A tryptophan on one of the target's strands lies within reach of several side chains of a nanobody's third binding loop, CDR3. Just before it in the target chain come a methionine and a short glycine-asparagine-asparagine loop. The target is a glyoxalase-like domain-containing protein from a Candidatus Bathyarchaeota archaeon. All structures and binding outcomes here are computed predictions, not measurements.

The target sequence is: MSYRLSDNINIETPNLEEAVQFYSEVLGLRIAEMGNNWAKFDTGKLNLYISRGRTLGPITEFHVEDIEKAKNRLMEKGCTVVRWEGKGKPCYIRDPFGFVFNLWEV

The starting nanobody is: QWQLVESGGGLVQAGGSLRLSCTASGFTVSDYDIGWYRQTAGNEREWVAFISPRGRKFYADSVKGRFTISRDNAKNTVYLQMNSLKPEDTAVYYCATDRSIDDINYHAKLYWGQGTPVTVSS

Here is the predicted structure of the unmutated complex.
Amino acid sequence: MSYRLSDNINIETPNLEEAVQFYSEVLGLRIAEMGNNWAKFDTGKLNLYISRGRTLGPITEFHVEDIEKAKNRLMEKGCTVVRWEGKGKPCYIRDPFGFVFNLWEV
Amino acid sequence: QWQLVESGGGLVQAGGSLRLSCTASGFTVSDYDIGWYRQTAGNEREWVAFISPRGRKFYADSVKGRFTISRDNAKNTVYLQMNSLKPEDTAVYYCATDRSIDDINYHAKLYWGQGTPVTVSS
Repeated sequence: MSYRLSDNINIETPNLEEAVQFYSEVLGLRIAEMGNNWAKFDTGKLNLYISRGRTLGPITEFHVEDIEKAKNRLMEKGCTVVRWEGKGKPCYIRDPFGFVFNLWEV
Repeated sequence: QWQLVESGGGLVQAGGSLRLSCTASGFTVSDYDIGWYRQTAGNEREWVAFISPRGRKFYADSVKGRFTISRDNAKNTVYLQMNSLKPEDTAVYYCATDRSIDDINYHAKLYWGQGTPVTVSS
């Protein structure tokens, strides 16, 4: 079982448009893409996403080959599933230390 | 069903203007973040502008002050007014959004129109 850290970081906020304005205009980050309820910034070092949601993050991301096996192994190791709506959707895991990351099946 | 169609591209001299249209069918444009992108041969698509459901507007630095995005809800259409055009604005212009309205999925793929070519001659 391999967990590969990706170059994506996500943060969630109910105030998406205001956050997009802050990160682009105040912090000077370049907007790369906009989707429904999310924005992507290309920082040259990593991809920062801002998504509409309850305040959460920063959310790191690990790529895995089998989301079900990866998730189940993490639960055996003291993690909990914060949110997962099925394949093709973000899978947020809280580690035993309280930090949240996303699993993404590649 | 779900479709975005760009129009309004063409040949224009430097300093001129064009207005691009992005007309949607199968969904209501005011429910979505709608963006304009452009692409030259051999390069990745570059974000140009977008408009949010609330009407907030954002622009790439390269077009600020020259381009204006707007929306006509009655026509289900998003516009890109391009003024003071430069040869470096030559590209195929696309509008895009993702297909989900209720999903929080930053991995969602953008759905693209067919594109409308713009050529700015010097």

Residues are numbered sequentially along each chain, without an antibody numbering scheme. Each mutant is made from the incumbent, the best nanobody so far, and its edits carry forward only if it ranks higher.

## Mutant 1: positions 104 and 108

With methionine in place of Ile104 and lysine in place of Ala108, both in CDR3, the mutant ranks worse. Methionine rests against target Arg52 as isoleucine does, and lysine, like alanine, only grazes target Trp38. These similar contacts do not explain the decline.

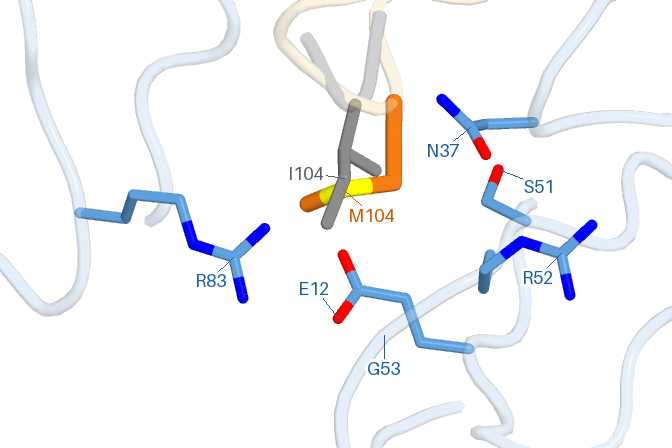
Methionine in place of Ile104, with the old side chain gray, the new one orange, and target residues including Arg52 and Arg83 blue. Throughout, dashed lines are the polar contacts of just the one model drawn; the text counts only contacts that most of the models share.

## Mutant 2: position 50

Leucine in place of Phe50, in CDR2, ranks far lower. Leucine still meets target Met34, but binder Asp33 loses its backbone hydrogen bond to target Asn36, binder Trp47 leaves target Ala32, and binder Arg54 loses its salt bridge to target Glu17. A broad aromatic ring may seat the surrounding interface in a way the smaller, branched leucine cannot.

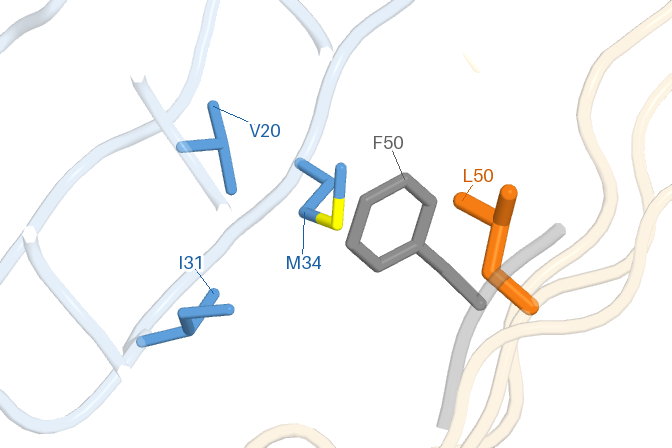
Leucine in place of Phe50, with target Val20, Ile31 and Met34.

## Mutant 3: positions 58 and 100

Asparagine in place of Phe58 in CDR2, together with tyrosine in place of Ser100 in CDR3, ranks far worse. In the incumbent, Phe58 lies against Val20 and Gln21 on a target helix, while the Ser100 backbone hydrogen-bonds to target Asn36. The mutant cannot be placed reliably on the target, so lost packing and added bulk are only possible causes.

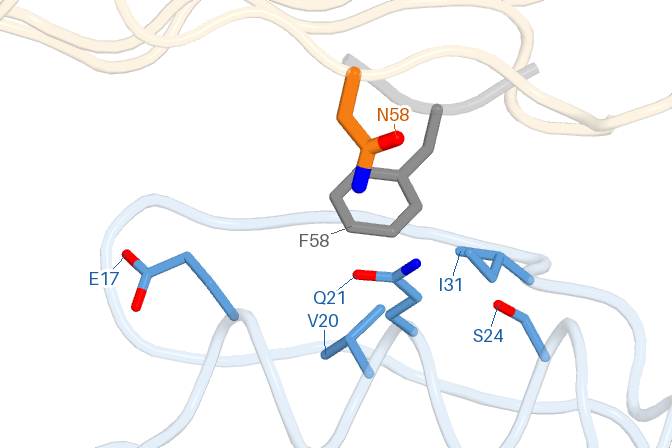
Asparagine in place of Phe58, with target Glu17, Val20 and Gln21.

## Mutant 4: position 58

Threonine in place of Phe58 ranks far lower. Threonine keeps no stable contact with the target, and nearby binder Arg56 loses its hydrogen bond to target Gln21. Binder Asp61 also approaches the like charge of target Glu25. The side chain is probably too short to reach the helix as the ring does.

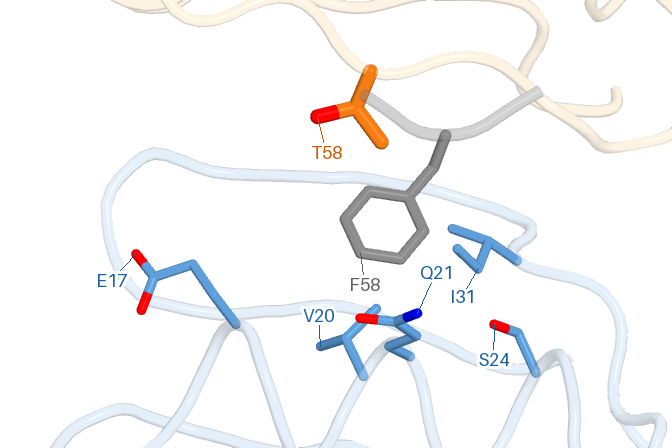
Threonine in place of Phe58, with target Val20, Gln21 and Ser24.

## Mutant 5: positions 53 and 104

Given valine in place of Pro53 in CDR2 and threonine in place of Ile104, the design ranks better and becomes the incumbent. Neither residue at position 53 touches the target consistently, while position 104 trades target Arg52 for Arg83. Removing proline may relax CDR2, or a small polar residue may suit the arginines, but neither effect is isolated.

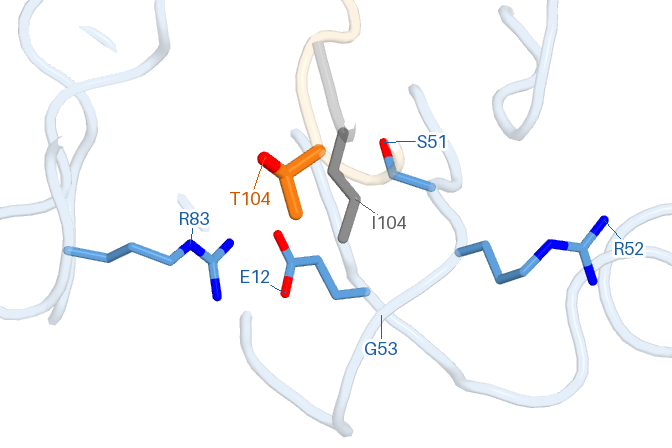
Threonine in place of Ile104, with target Arg52 and Arg83.

## Mutant 6: positions 58 and 110

This mutant has valine in place of Phe58 and phenylalanine in place of Leu110 in CDR3, and it ranks lower. Position 110 keeps its contacts with target Glu33 and Trp38, but valine gives up the ring's hold on the target's helix and Met34. The nanobody shifts, bringing its framework against target Arg30. Valine's resemblance to threonine suggests that short reach is again a problem, though the other edit may contribute.

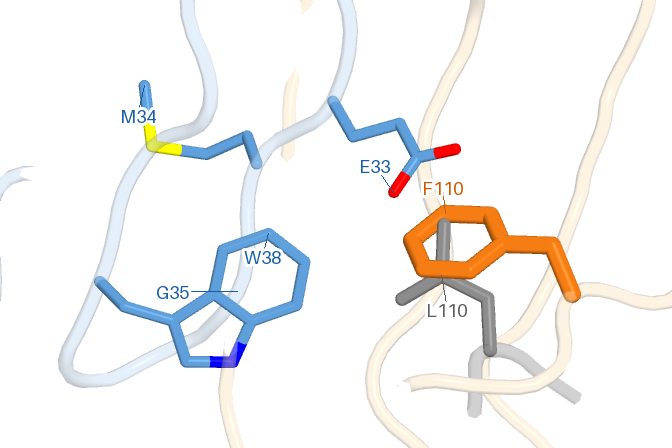
Phenylalanine in place of Leu110, with target Glu33 and Trp38.

## Mutant 7: positions 50 and 106

Combining leucine in place of Phe50 with aspartate in place of Tyr106 in CDR3 gives a design that ranks far worse. Tyr106 ordinarily nestles among target Asn10, Trp38 and Tyr49 and hydrogen-bonds to target Glu61 and Asn102. No dependable complex emerges for the mutant. Aspartate could leave a gap and repel that glutamate, but Leu50 is already very costly alone.

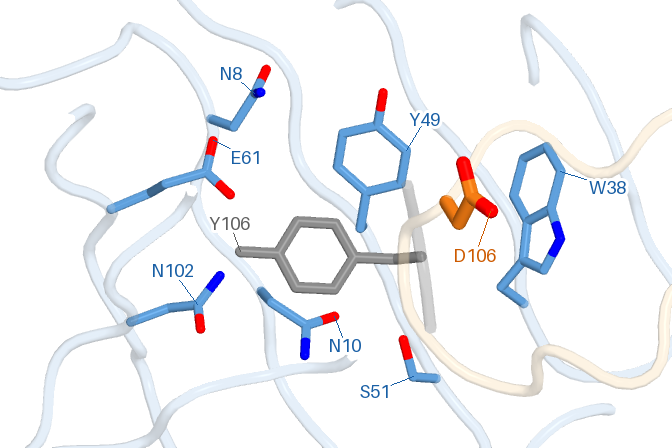
Aspartate in place of Tyr106, with target Trp38, Tyr49, Glu61 and Asn102.

## Mutant 8: positions 33 and 50

Leucine in place of Asp33 in CDR1, paired with tyrosine in place of Phe50, ranks higher, and both edits carry forward. Position 33 keeps its backbone hydrogen bond to target Asn36 while its packing moves from that residue to target Met34. Tyrosine preserves a ring against the same methionine. Extra nonpolar contact or removal of the aspartate's charge may help, although the edits share the result.

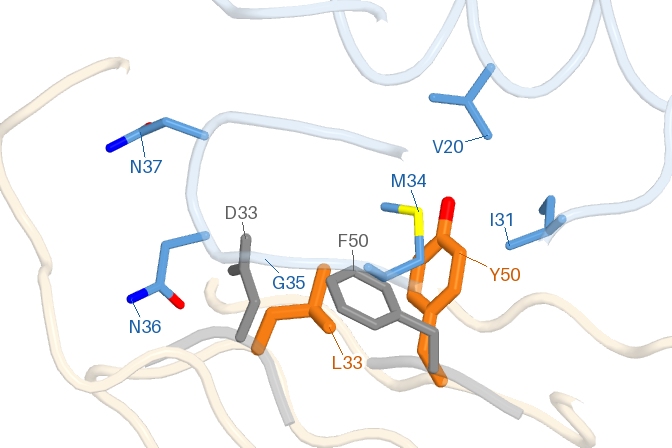
Leucine in place of Asp33 and tyrosine in place of Phe50, with target Met34, Gly35 and Asn36.

## Mutant 9: positions 50 and 100

With phenylalanine in place of Tyr50 and threonine in place of Ser100, the mutant ranks about the same. Either ring covers target Met34, and position 100 bonds to target Asn36 through its backbone, which threonine does too. The tyrosine hydroxyl seems to add little here.

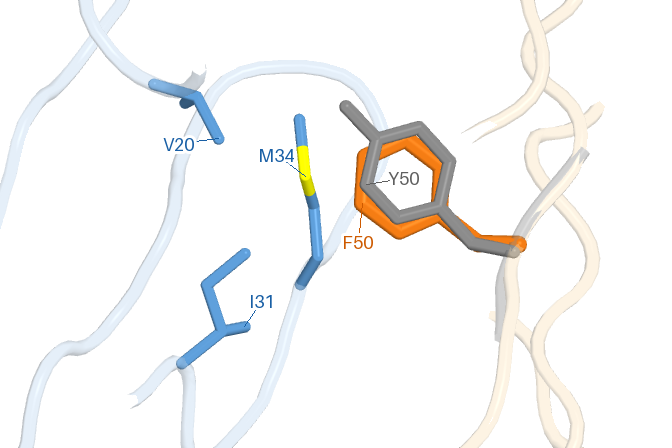
Phenylalanine in place of Tyr50, with target Val20, Ile31 and Met34.

## Mutant 10: positions 105 and 107

CDR3 takes tyrosine in place of Asn105 and leucine in place of His107, and the design ranks worse. Tyr105 touches target Asn10 but gives up a hydrogen bond to the target's Gly88 backbone and contact with its Pro90. Leu107 stays against target Trp104 but cannot hydrogen-bond to target Glu61. The lost polar interactions plausibly outweigh the new packing.

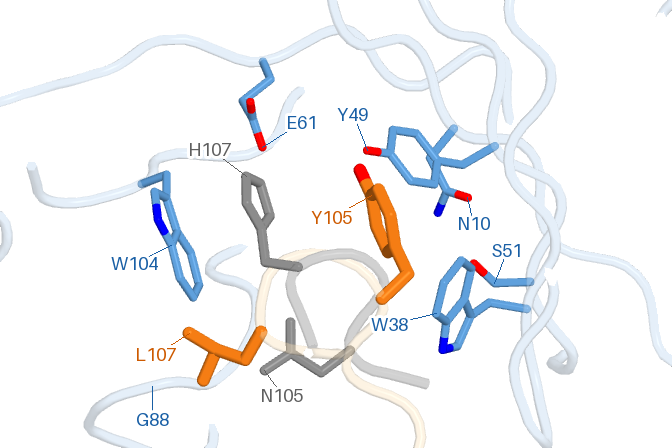
Tyrosine in place of Asn105 and leucine in place of His107, with target Asn10, Glu61, Gly88 and Trp104.

## Mutant 11: positions 98 and 110

Asparagine in place of Asp98 and histidine in place of Leu110, both in CDR3, together rank far lower. In the incumbent, Asp98 hydrogen-bonds to the target's Asn36 backbone and Trp38, while Leu110 lies against that tryptophan. The mutant's placement is too uncertain to interpret. Asparagine swaps an acceptor oxygen for a donor group and histidine adds polarity, either of which could disturb this patch.

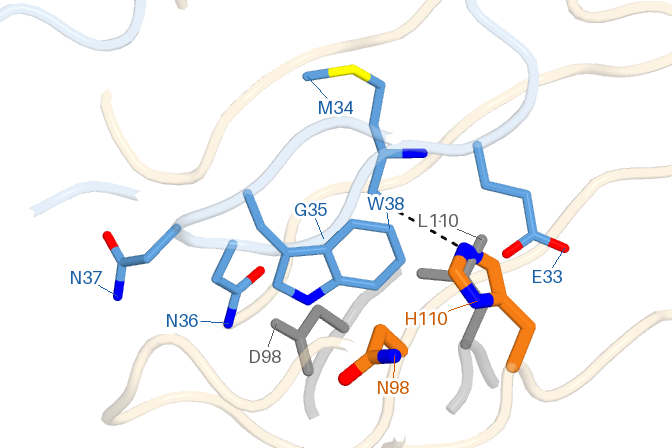
Asparagine in place of Asp98 and histidine in place of Leu110, with target Glu33, Asn36 and Trp38.

## Mutant 12: position 33

Serine in place of Leu33 ranks better and joins the incumbent. It gives up contact with target Met34 but adds hydrogen bonds to the target's Gly35 and Asn36 backbone and to the Asn36 side chain. Binder Tyr50 now bonds to that glycine too. A small hydroxyl side chain appears to suit the exposed loop backbone better than leucine's hydrocarbon does.

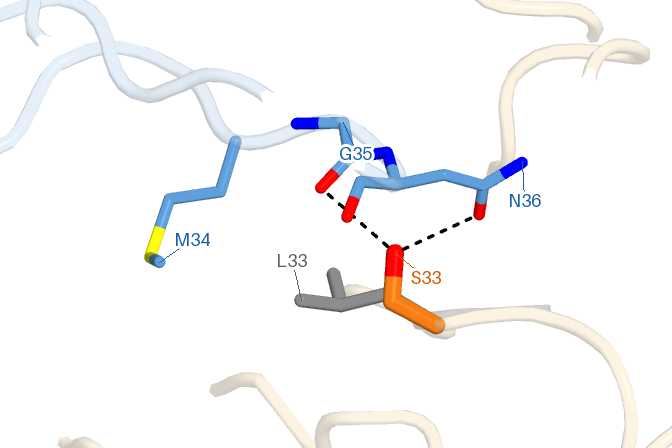
Serine in place of Leu33, with target Met34, Gly35 and Asn36.

## Mutant 13: position 98

With histidine in place of Asp98, the design ranks far worse. Histidine bonds to target Glu33 but loses aspartate's hydrogen bonds to target Asn36 and Trp38. Binder Asp103 also loses its salt bridge to target Lys89, and binder Leu110 leaves the tryptophan. The compact carboxylate probably holds much of CDR3 in position.

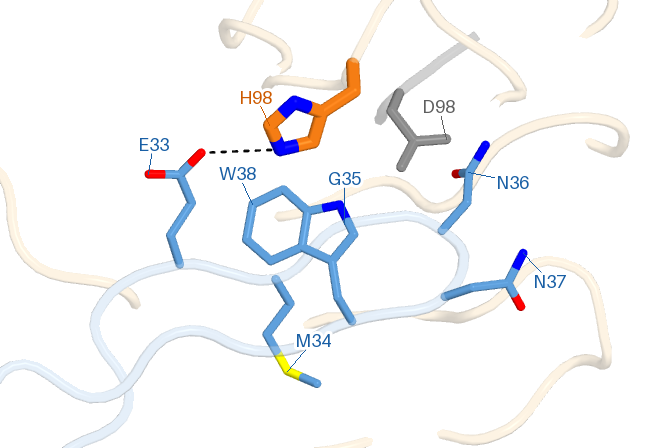
Histidine in place of Asp98, with target Glu33, Asn36 and Trp38.

## Mutant 14: position 104

Alanine in place of Thr104 ranks roughly level with the incumbent, so threonine stays. Threonine only brushes target Asn37, Ser51 and Arg52, and alanine's contact with target Pro90 is similarly faint. There is apparently little to lose by trimming this side chain.

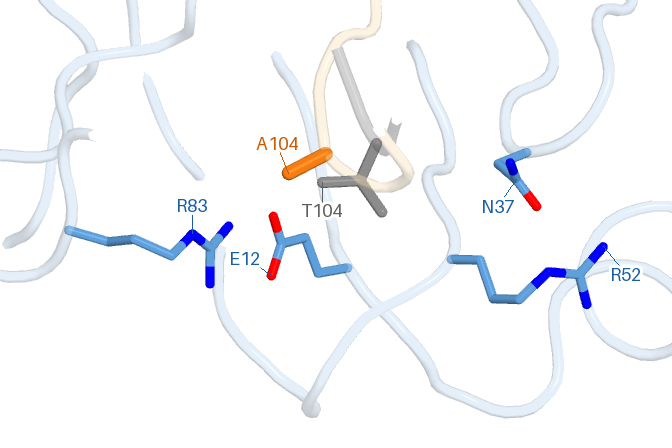
Alanine in place of Thr104, with target Asn37, Arg52 and Arg83.

## Mutant 15: positions 50 and 107

Phenylalanine in place of Tyr50 and arginine in place of His107 leave the rank essentially unchanged. Arginine keeps histidine's packing against target Glu61 and Trp104, forms a salt bridge with the glutamate and hydrogen-bonds to target Tyr49. Meanwhile, binder positions 50 and 33 lose hydrogen bonds to the target loop's backbone. Gains and losses may cancel, or both edits may be neutral.

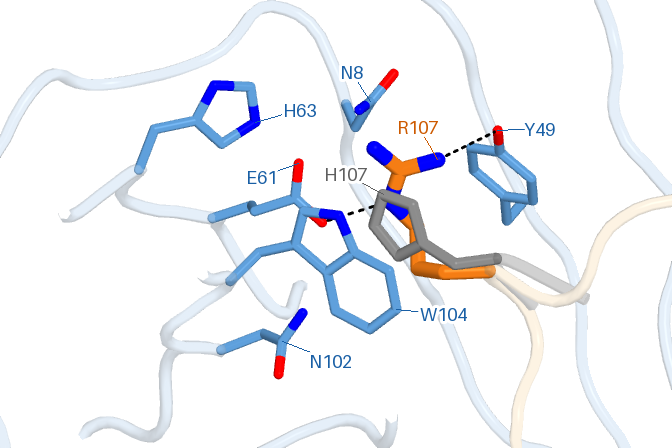
Arginine in place of His107, with target Tyr49, Glu61 and Trp104.

## Mutant 16: position 104

With aspartate in place of Thr104, the mutant ranks about the same. Like threonine, aspartate merely skims the surface, and it forms no salt bridge with target Arg52 or Arg83. Proximity to opposite charges seems insufficient for a gain.

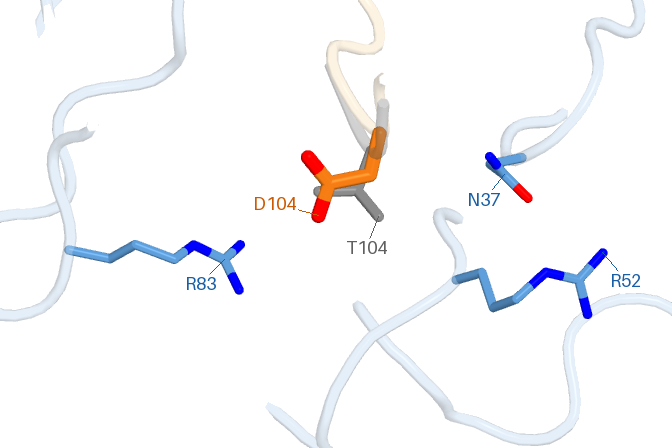
Aspartate in place of Thr104, with target Asn37, Arg52 and Arg83.

## What the predictions favor

Mutant 12 is the best design overall. It carries Ser33, Tyr50, Val53 and Thr104, ranks far higher than the start, and has a confidently predicted interface.

Its sequence is: QWQLVESGGGLVQAGGSLRLSCTASGFTVSDYSIGWYRQTAGNEREWVAYISVRGRKFYADSVKGRFTISRDNAKNTVYLQMNSLKPEDTAVYYCATDRSIDDTNYHAKLYWGQGTPVTVSS

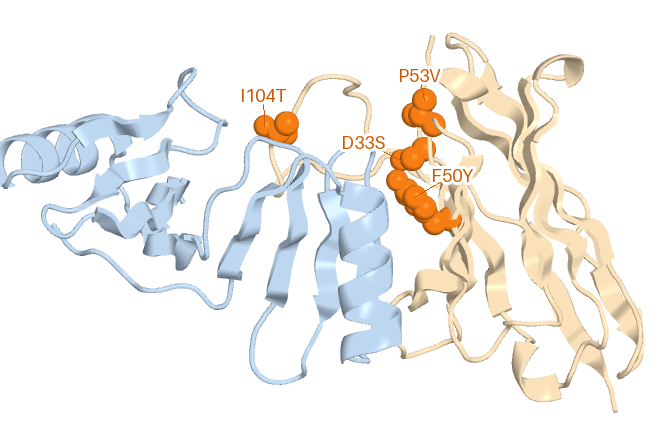
The final complex, with the target pale blue, the binder pale orange, and side chains that differ from the start as orange spheres.

The predictions favor aromatic rings in CDR2: phenylalanine or tyrosine at position 50 over target Met34, and phenylalanine at 58 against the target helix. Framework Tyr37 and Trp47 extend this contact along the target's residues 31 to 34. The adjoining target loop favors small polar partners, serine at binder position 33 and aspartate at 98, the latter also bonding to target Trp38.

Elsewhere in CDR3, where the evidence comes from paired edits, the predictions favor keeping Asn105, Tyr106 and Leu110, with histidine or arginine at 107 as a hydrogen-bond donor to target Glu61. Binder position 104 accepts threonine, alanine or aspartate about equally. For predicted binding, the clearest things to avoid are smaller nonaromatic side chains at 50 and 58 and the loss of the compact carboxylate at 98.